# Side-chain swaps in an antibody Fv against a single-stranded DNA-binding protein

The starting design is an antibody Fv modelled against a single-stranded DNA-binding protein from Bacteroidia. All structures and binding outcomes here are computed predictions, not measurements.

Target: MLKLILSGALGNDAEVKEVGGSKVINFSVAVSMDYKDKDGKRVEKTEWVKAVMWRDQSSKIADYLKKGKKVLIEGVPESEGYQSKDGDIRSALTVKVKEVEFLN

Starting design: VH: EVQLVQSGAEVKKPGSSVKVSCKASGYTSYNAAYSWVRQAPGQGLEWMGEIGIGVNKAYYAQKFQGRVTITADESTSTAYMELSSLRSEDTAVYYCARGDVRTASYFEYWGQGTLVTVSS VL: NFMLTQPHSVSESPGKTVTISCTRSSGSISSNKVQWYQQRPGSAPTTVIYRNNERPSGVPDRFSGSIDSSSNSASLTISGLKTEDEADYYCQSVDLSLDSIVFGGGTKLTVL

Modelled complex:
Amino acid sequence: MLKLILSGALGNDAEVKEVGGSKVINFSVAVSMDYKDKDGKRVEKTEWVKAVMWRDQSSKIADYLKKGKKVLIEGVPESEGYQSKDGDIRSALTVKVKEVEFLN
Amino acid sequence: EVQLVQSGAEVKKPGSSVKVSCKASGYTSYNAAYSWVRQAPGQGLEWMGEIGIGVNKAYYAQKFQGRVTITADESTSTAYMELSSLRSEDTAVYYCARGDVRTASYFEYWGQGTLVTVSS
Amino acid sequence: NFMLTQPHSVSESPGKTVTISCTRSSGSISSNKVQWYQQRPGSAPTTVIYRNNERPSGVPDRFSGSIDSSSNSASLTISGLKTEDEADYYCQSVDLSLDSIVFGGGTKLTVL
């Protein structure tokens, strides 16, 4: 079993694509992972997670998924390698969302 | 243990408006959506519209578009339905029902109903 | 748009099984999930089945729901029928073309 649980804020309005009688809902979540350094000074750190969510055609949940919306998400994580525009090798963390809770 | 408590019965004249309230008590959620469903005497259930709390956006049945306004006040956990230009055929019991936007099609909680009588 | 057609009334004896049908007039019954509500006289409705065949907490397992694509219908089945099951029953689905919730006309269940 592999599970990811996170909370954060949407970086963009969710994008909806219709696929085979279903909705595929895509959005990014900014997860704050701030920490204090050796001197006690706050260091800002943000992890970005790509969220993919499947729902039936009648679902209105995407109307709630706007930039800045705070969410708690549970799902199955997957990492992908890709090449940036600069030619660097990067990785992206994606979650196939099973559950979502709105925090605001 | 969510309870939905509606405002009391009303008697209205044709052409006037009515505003029915639905106060939620107990656990509340930003995932909540409140629907309004009416039932004329001896008749079946008729959906009027809903409001999603987390987005504060209302959706209306086409039959009632232009006559119904559905709103919510998060600070008081209260949803409202206002029906204007009342006619005698609007005599009905008006129910509020709470669903969850994540499940969309399921009303887990129902209010007790509010009888609105439209007569001259 | 579409209608959901239910029989006006059904009756059956205690201990027996009854099935209430809900036929969709156009488009597929499988396009959207079907809910079932029970309404006792003088009371607000309560949910007995959601998402075709799931029961809310507290609803006995003698209540079940099903979908039949060949007859384009949903069914509510109540086994081990009890006198307290005497009520009106409504099916409900979603009409995506109107962005609207649709109820069936209701079925009066009498337990004799």

Numbering is sequential along each chain. Binder residues carry VH or VL; unprefixed residues belong to the target.

VH covers the target's helical residues K60, I61, D63 and Y64 and reaches the strand around F102. VH E50 and VL D99 form salt bridges with K60, while CDR-L3 rests against loop residues Q57 and S58.

## VH G54→I

VH G54, in CDR-H2, hydrogen-bonds to K69 through its backbone. The isoleucine form is predicted to perform far worse than the starting design, which remains the current lead. No reliable pose emerges, perhaps because a branched side chain needs room that glycine does not.

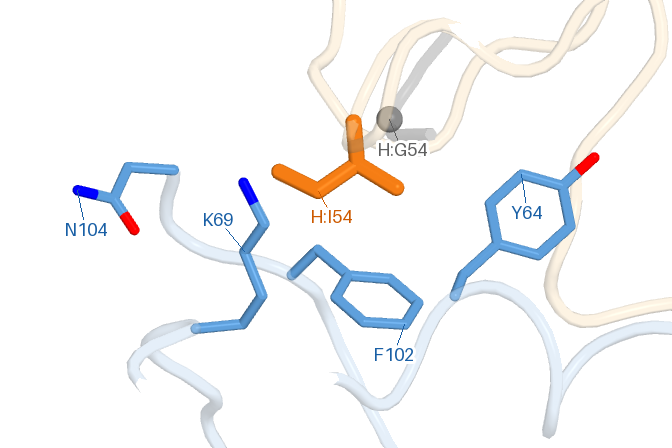
VH G54→I near Y64, K69 and F102, with the old residue gray, the new orange and target residues blue. Throughout, dashed lines are the polar contacts of just the one model drawn; a bond that most other predictions lack is treated as absent in the text.

## VH Y30→T, G54→S and K57→N

VH Y30 lies against F102, L103 and N104, VH G54 bonds to K69, and VH K57 pairs with D63. The mutant is a far worse predicted binder than the current lead. Its placement is uncertain; losing both an aromatic ring and a charge may contribute.

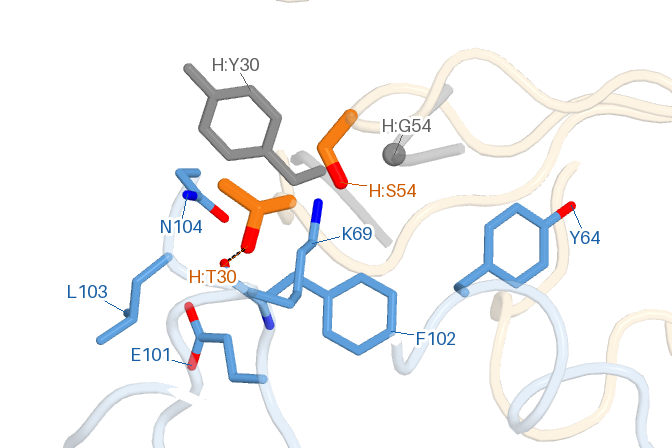
VH Y30→T and G54→S near K69, F102, L103 and N104.

## VH N31→Y, G52→I and R102→F

VH N31 contacts F102 and bonds to its backbone, while VH G52 grazes Y64. VH R102 bonds to the V100 backbone and pairs with E101. This entry is a large predicted regression from the current lead. It has no dependable pose, and any of these bulky replacements could crowd the interface.

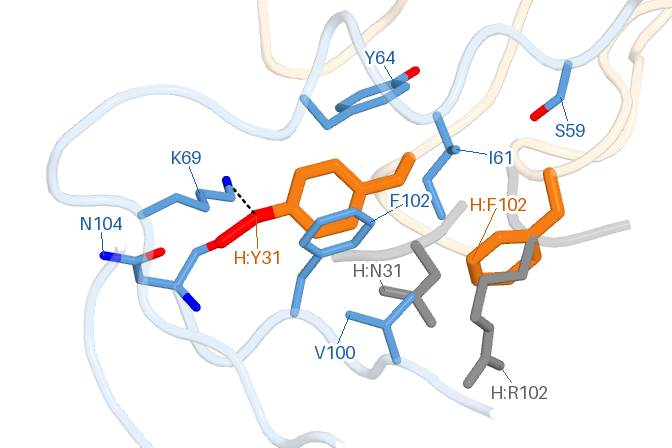
VH R102→F and N31→Y near I61, Y64, V100 and F102.

## VH V55→K

VH V55 rests against Y64. Introducing lysine is predicted to impair binding relative to the current lead. The new contacts are unresolved, but a long, charged chain plausibly covers an aromatic ring less well than compact valine.

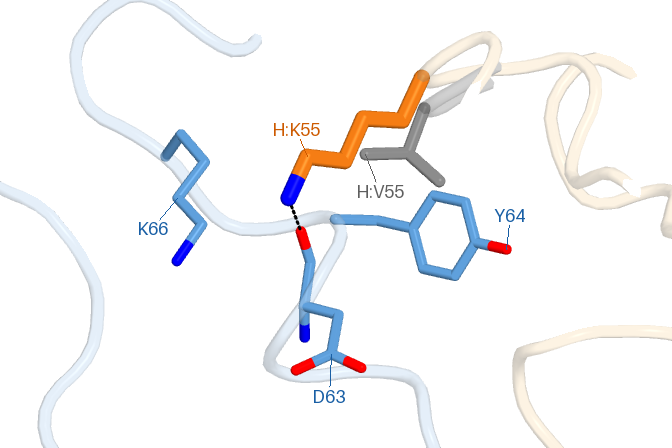
VH V55→K near D63, Y64 and K66.

## VL V94→F

VL V94, in CDR-L3, sits against S58. The phenylalanine form is predicted to perform better than the current lead and takes its place. The partner is still S58, so the broader ring probably covers the same loop more fully.

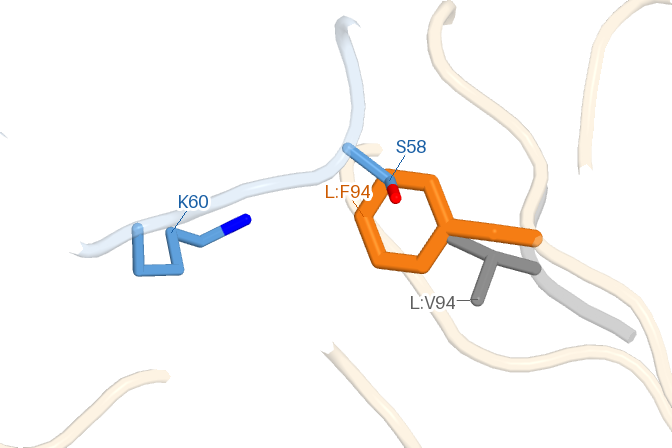
VL V94→F beside S58 and K60.

## VH Y59→H with VL F94→R and D99→Y

VH Y59 leans on K60 and hydrogen-bonds to D63, VL F94 covers S58, and VL D99 pairs with K60. The mutant is modelled as a far worse binder than the current lead. No clear pose results; removing an acid and adding arginine may make the surface less welcoming to K60.

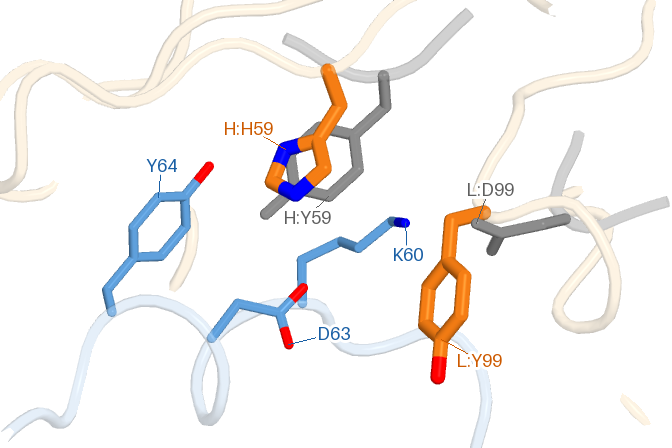
VH Y59→H and VL D99→Y near K60 and D63.

## VH A33→L and Y59→R with VL D99→G

VH A33 has no consistent partner, whereas VH Y59 meets K60 and D63, and VL D99 offsets the charge of K60. The computed result is a steep regression from the current lead. The geometry is unsettled, though a more positive surface could again repel K60.

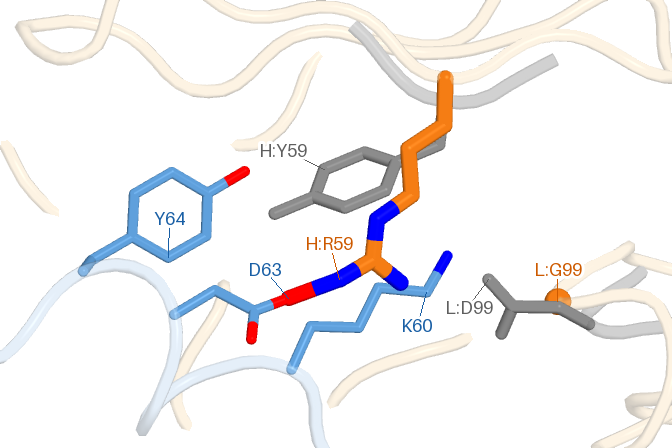
VH Y59→R and VL D99→G near K60 and D63.

## VH Y59→A

This swap removes the CDR-H2 ring that lies along K60 and the hydroxyl that can bond to D63. It is expected to impair binding compared with the current lead. Alanine only brushes K60 and loses D63, suggesting that tyrosine's reach matters.

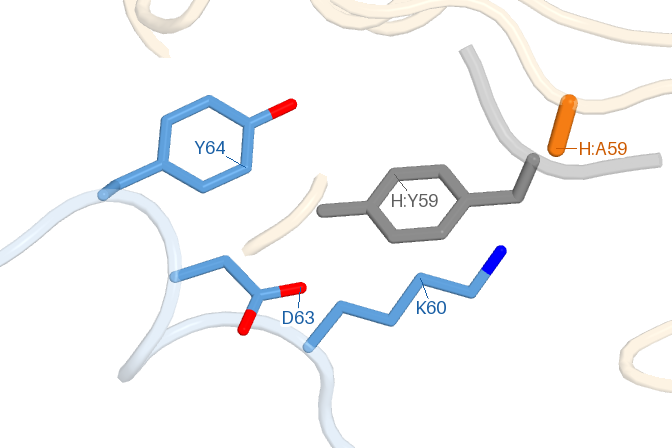
VH Y59→A near K60, D63 and Y64.

## VH G52→W

VH G52 makes only glancing contact with Y64. In the model, the tryptophan form performs far worse than the current lead. It finds no convincing pose, probably for lack of space: a light contact need not mean an empty pocket.

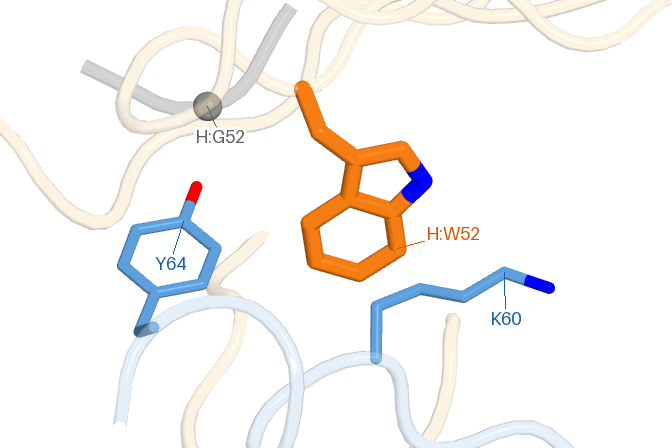
VH G52→W near K60 and Y64.

## VH V101→W

VH V101, in CDR-H3, nestles among K60, I61, Y64 and F102. The tryptophan mutant is a far worse predicted binder than the current lead. Its contacts cannot be assigned, but the indole likely overfills this largely nonpolar recess.

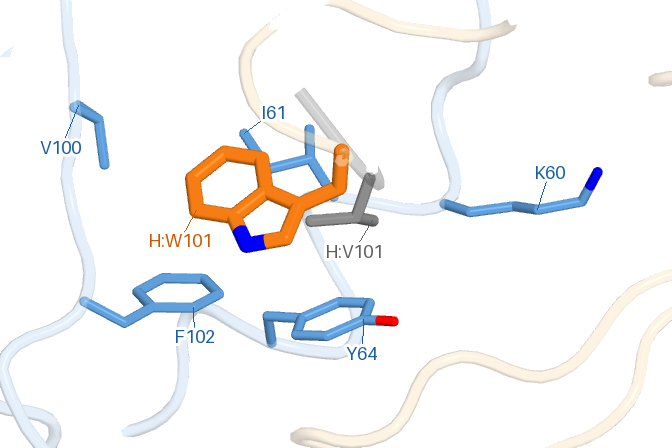
VH V101→W among K60, I61, Y64 and F102.

## VH K57→R and R102→Y with VL L96→Y

VH K57 pairs with D63, VH R102 engages I61, V100 and E101, and VL L96 touches Q57 and S58. The prediction is a large regression from the current lead. No trustworthy pose emerges. Arginine preserves the charge at VH 57, so suspicion falls on the added rings, though this mutant cannot separate them.

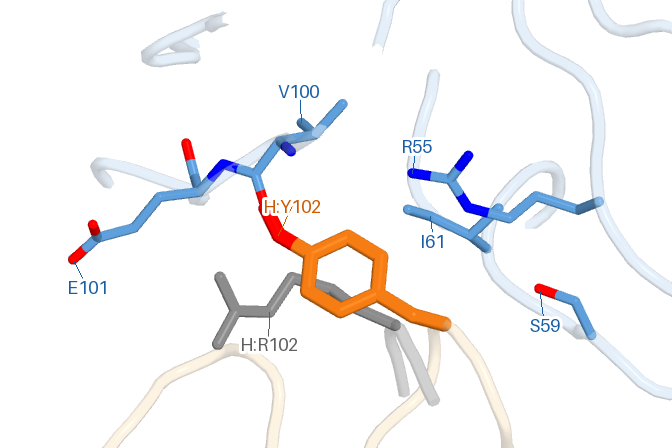
VH R102→Y near R55, I61, V100 and E101.

## VH R102→Y

Here only VH R102 changes, the residue that touches I61, bonds to the V100 backbone and pairs with E101. Tyrosine is predicted to impair binding severely relative to the current lead. The pose is again uncertain. This swap suffices for a large loss, possibly because a rigid ring cannot fit where arginine bends.

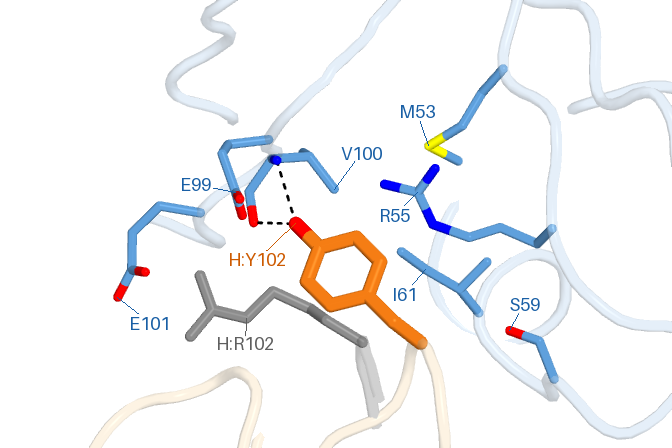
VH R102→Y near M53, I61, V100 and E101.

## VH G54→L and V55→M with VL N32→Y

VH G54 bonds to K69, VH V55 contacts Y64, and VL N32 skims S58. This form is computed to perform far worse than the current lead. It cannot be placed reliably; every swap adds bulk, making crowding plausible.

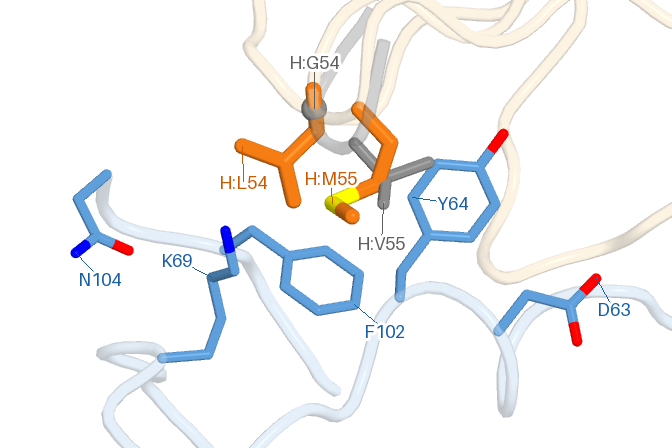
VH G54→L and V55→M near D63, Y64 and K69.

## VH Y30→I, Y59→R and V101→L

VH Y30 covers F102 through N104, VH Y59 holds K60 and D63, and VH V101 sits between the helix and F102. The mutant is expected to be a far worse binder than the current lead. Its interface is unresolved, and either lost aromatic packing or leucine's different shape could contribute.

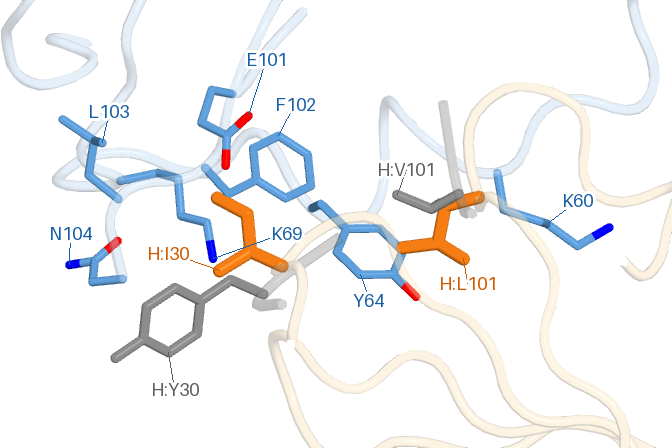
VH V101→L and Y30→I, laid onto the earlier design's pose, near K60, Y64 and F102.

## VH G54→Y

VH G54 meets K69 through its backbone alone. The tyrosine entry marks a large predicted regression from the current lead. Like every mutant replacing this glycine, it lacks a credible pose, suggesting that the loop needs glycine's small size or backbone freedom.

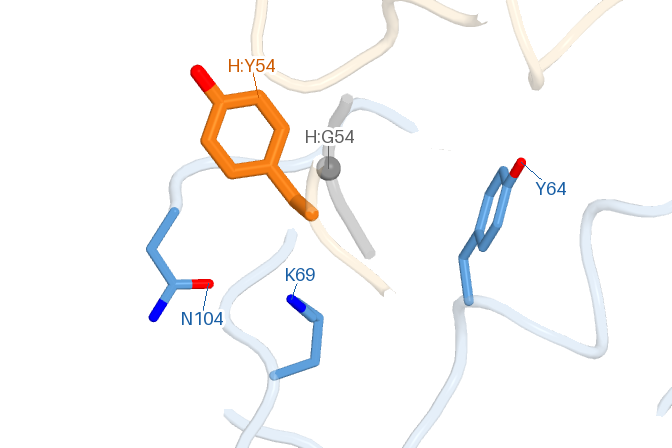
VH G54→Y near Y64, K69 and N104.

## VH R102→S

VH R102 lies against I61 and V100, bonds to the V100 backbone and forms a salt bridge with E101. Introducing serine improves predicted binding, and this mutant becomes the current lead, retaining VL F94.

Serine merely grazes R55, I61 and V100, so the contacts do not explain the gain. A small residue may relieve crowding or avoid the cost of burying a charge, which would also fit tyrosine's poor showing.

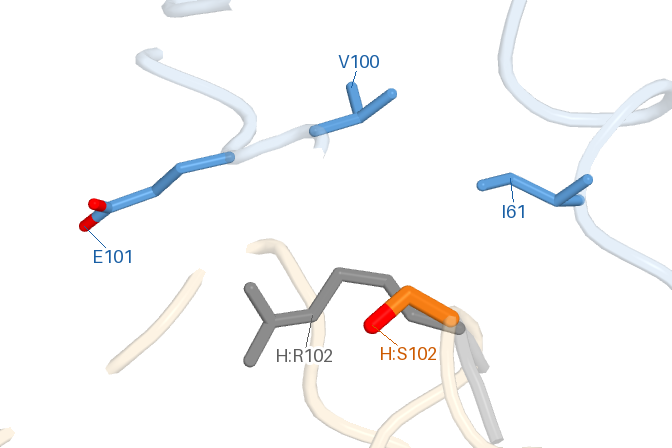
VH R102→S near I61, V100 and E101.

## VH N31→P with VL L96→S and I101→W

VH N31 touches F102 and bonds to the backbones of V100 and F102. VL L96 rests on Q57, and VL I101 has no lasting target contact. The combined form is predicted to perform better than the current lead and replaces it.

VH P31 now lies against Y64 and F102, VL S96 adds a hydrogen bond to Q57, and VL W101 reaches S58. VH Y30 leaves L103 and N104 for Y64, the backbones of VH A32 and VH I53 bond to Y64, and VH G54 loses its bond to K69. Proline may reshape CDR-H1 while the VL swaps fit the target loop more closely, but no swap can be credited alone.

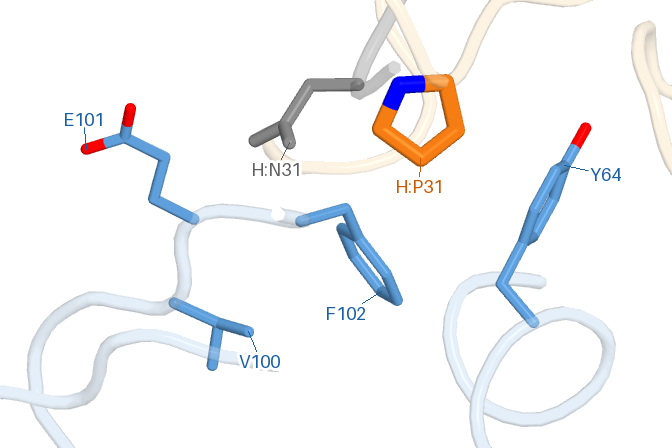
VH N31→P near Y64, V100 and F102.

## The resulting design

The best design carries VH N31→P and R102→S with VL V94→F, L96→S and I101→W. It has a confidently modelled interface and is predicted to bind far better than the start.

Final design: VH: EVQLVQSGAEVKKPGSSVKVSCKASGYTSYPAAYSWVRQAPGQGLEWMGEIGIGVNKAYYAQKFQGRVTITADESTSTAYMELSSLRSEDTAVYYCARGDVSTASYFEYWGQGTLVTVSS VL: NFMLTQPHSVSESPGKTVTISCTRSSGSISSNKVQWYQQRPGSAPTTVIYRNNERPSGVPDRFSGSIDSSSNSASLTISGLKTEDEADYYCQSFDSSLDSWVFGGGTKLTVL

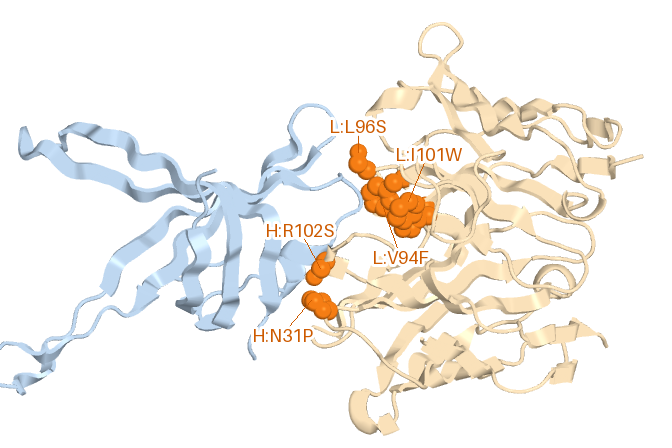
The final complex, with the target pale blue, the binder pale orange and side chains that differ from the start as orange spheres.

## What this target wants from a binder

The predictions favor close nonpolar packing around Y64, supplied by VH Y30, P31, V55 and V101, with the first two also covering F102. They favor complementary charges alongside it: VL D99 for K60, VH K57 for D63, and VL K33 and VL R51 for D56, although no single swap tests these pairs. Tyrosine at VH 59 usefully spans K60 and D63.

At the Q57–S58 loop, the models prefer phenylalanine to valine at VL 94. Polar VL S96 and aromatic VL W101 are supported only as a set with VH P31.

The predictions also favor keeping glycine at VH 52 and 54 and a small residue at VH 102, even at the price of a salt bridge. They argue against large rings at VH 52, 54, 101 or 102, lysine at VH 55, and trimming VH 59 to alanine.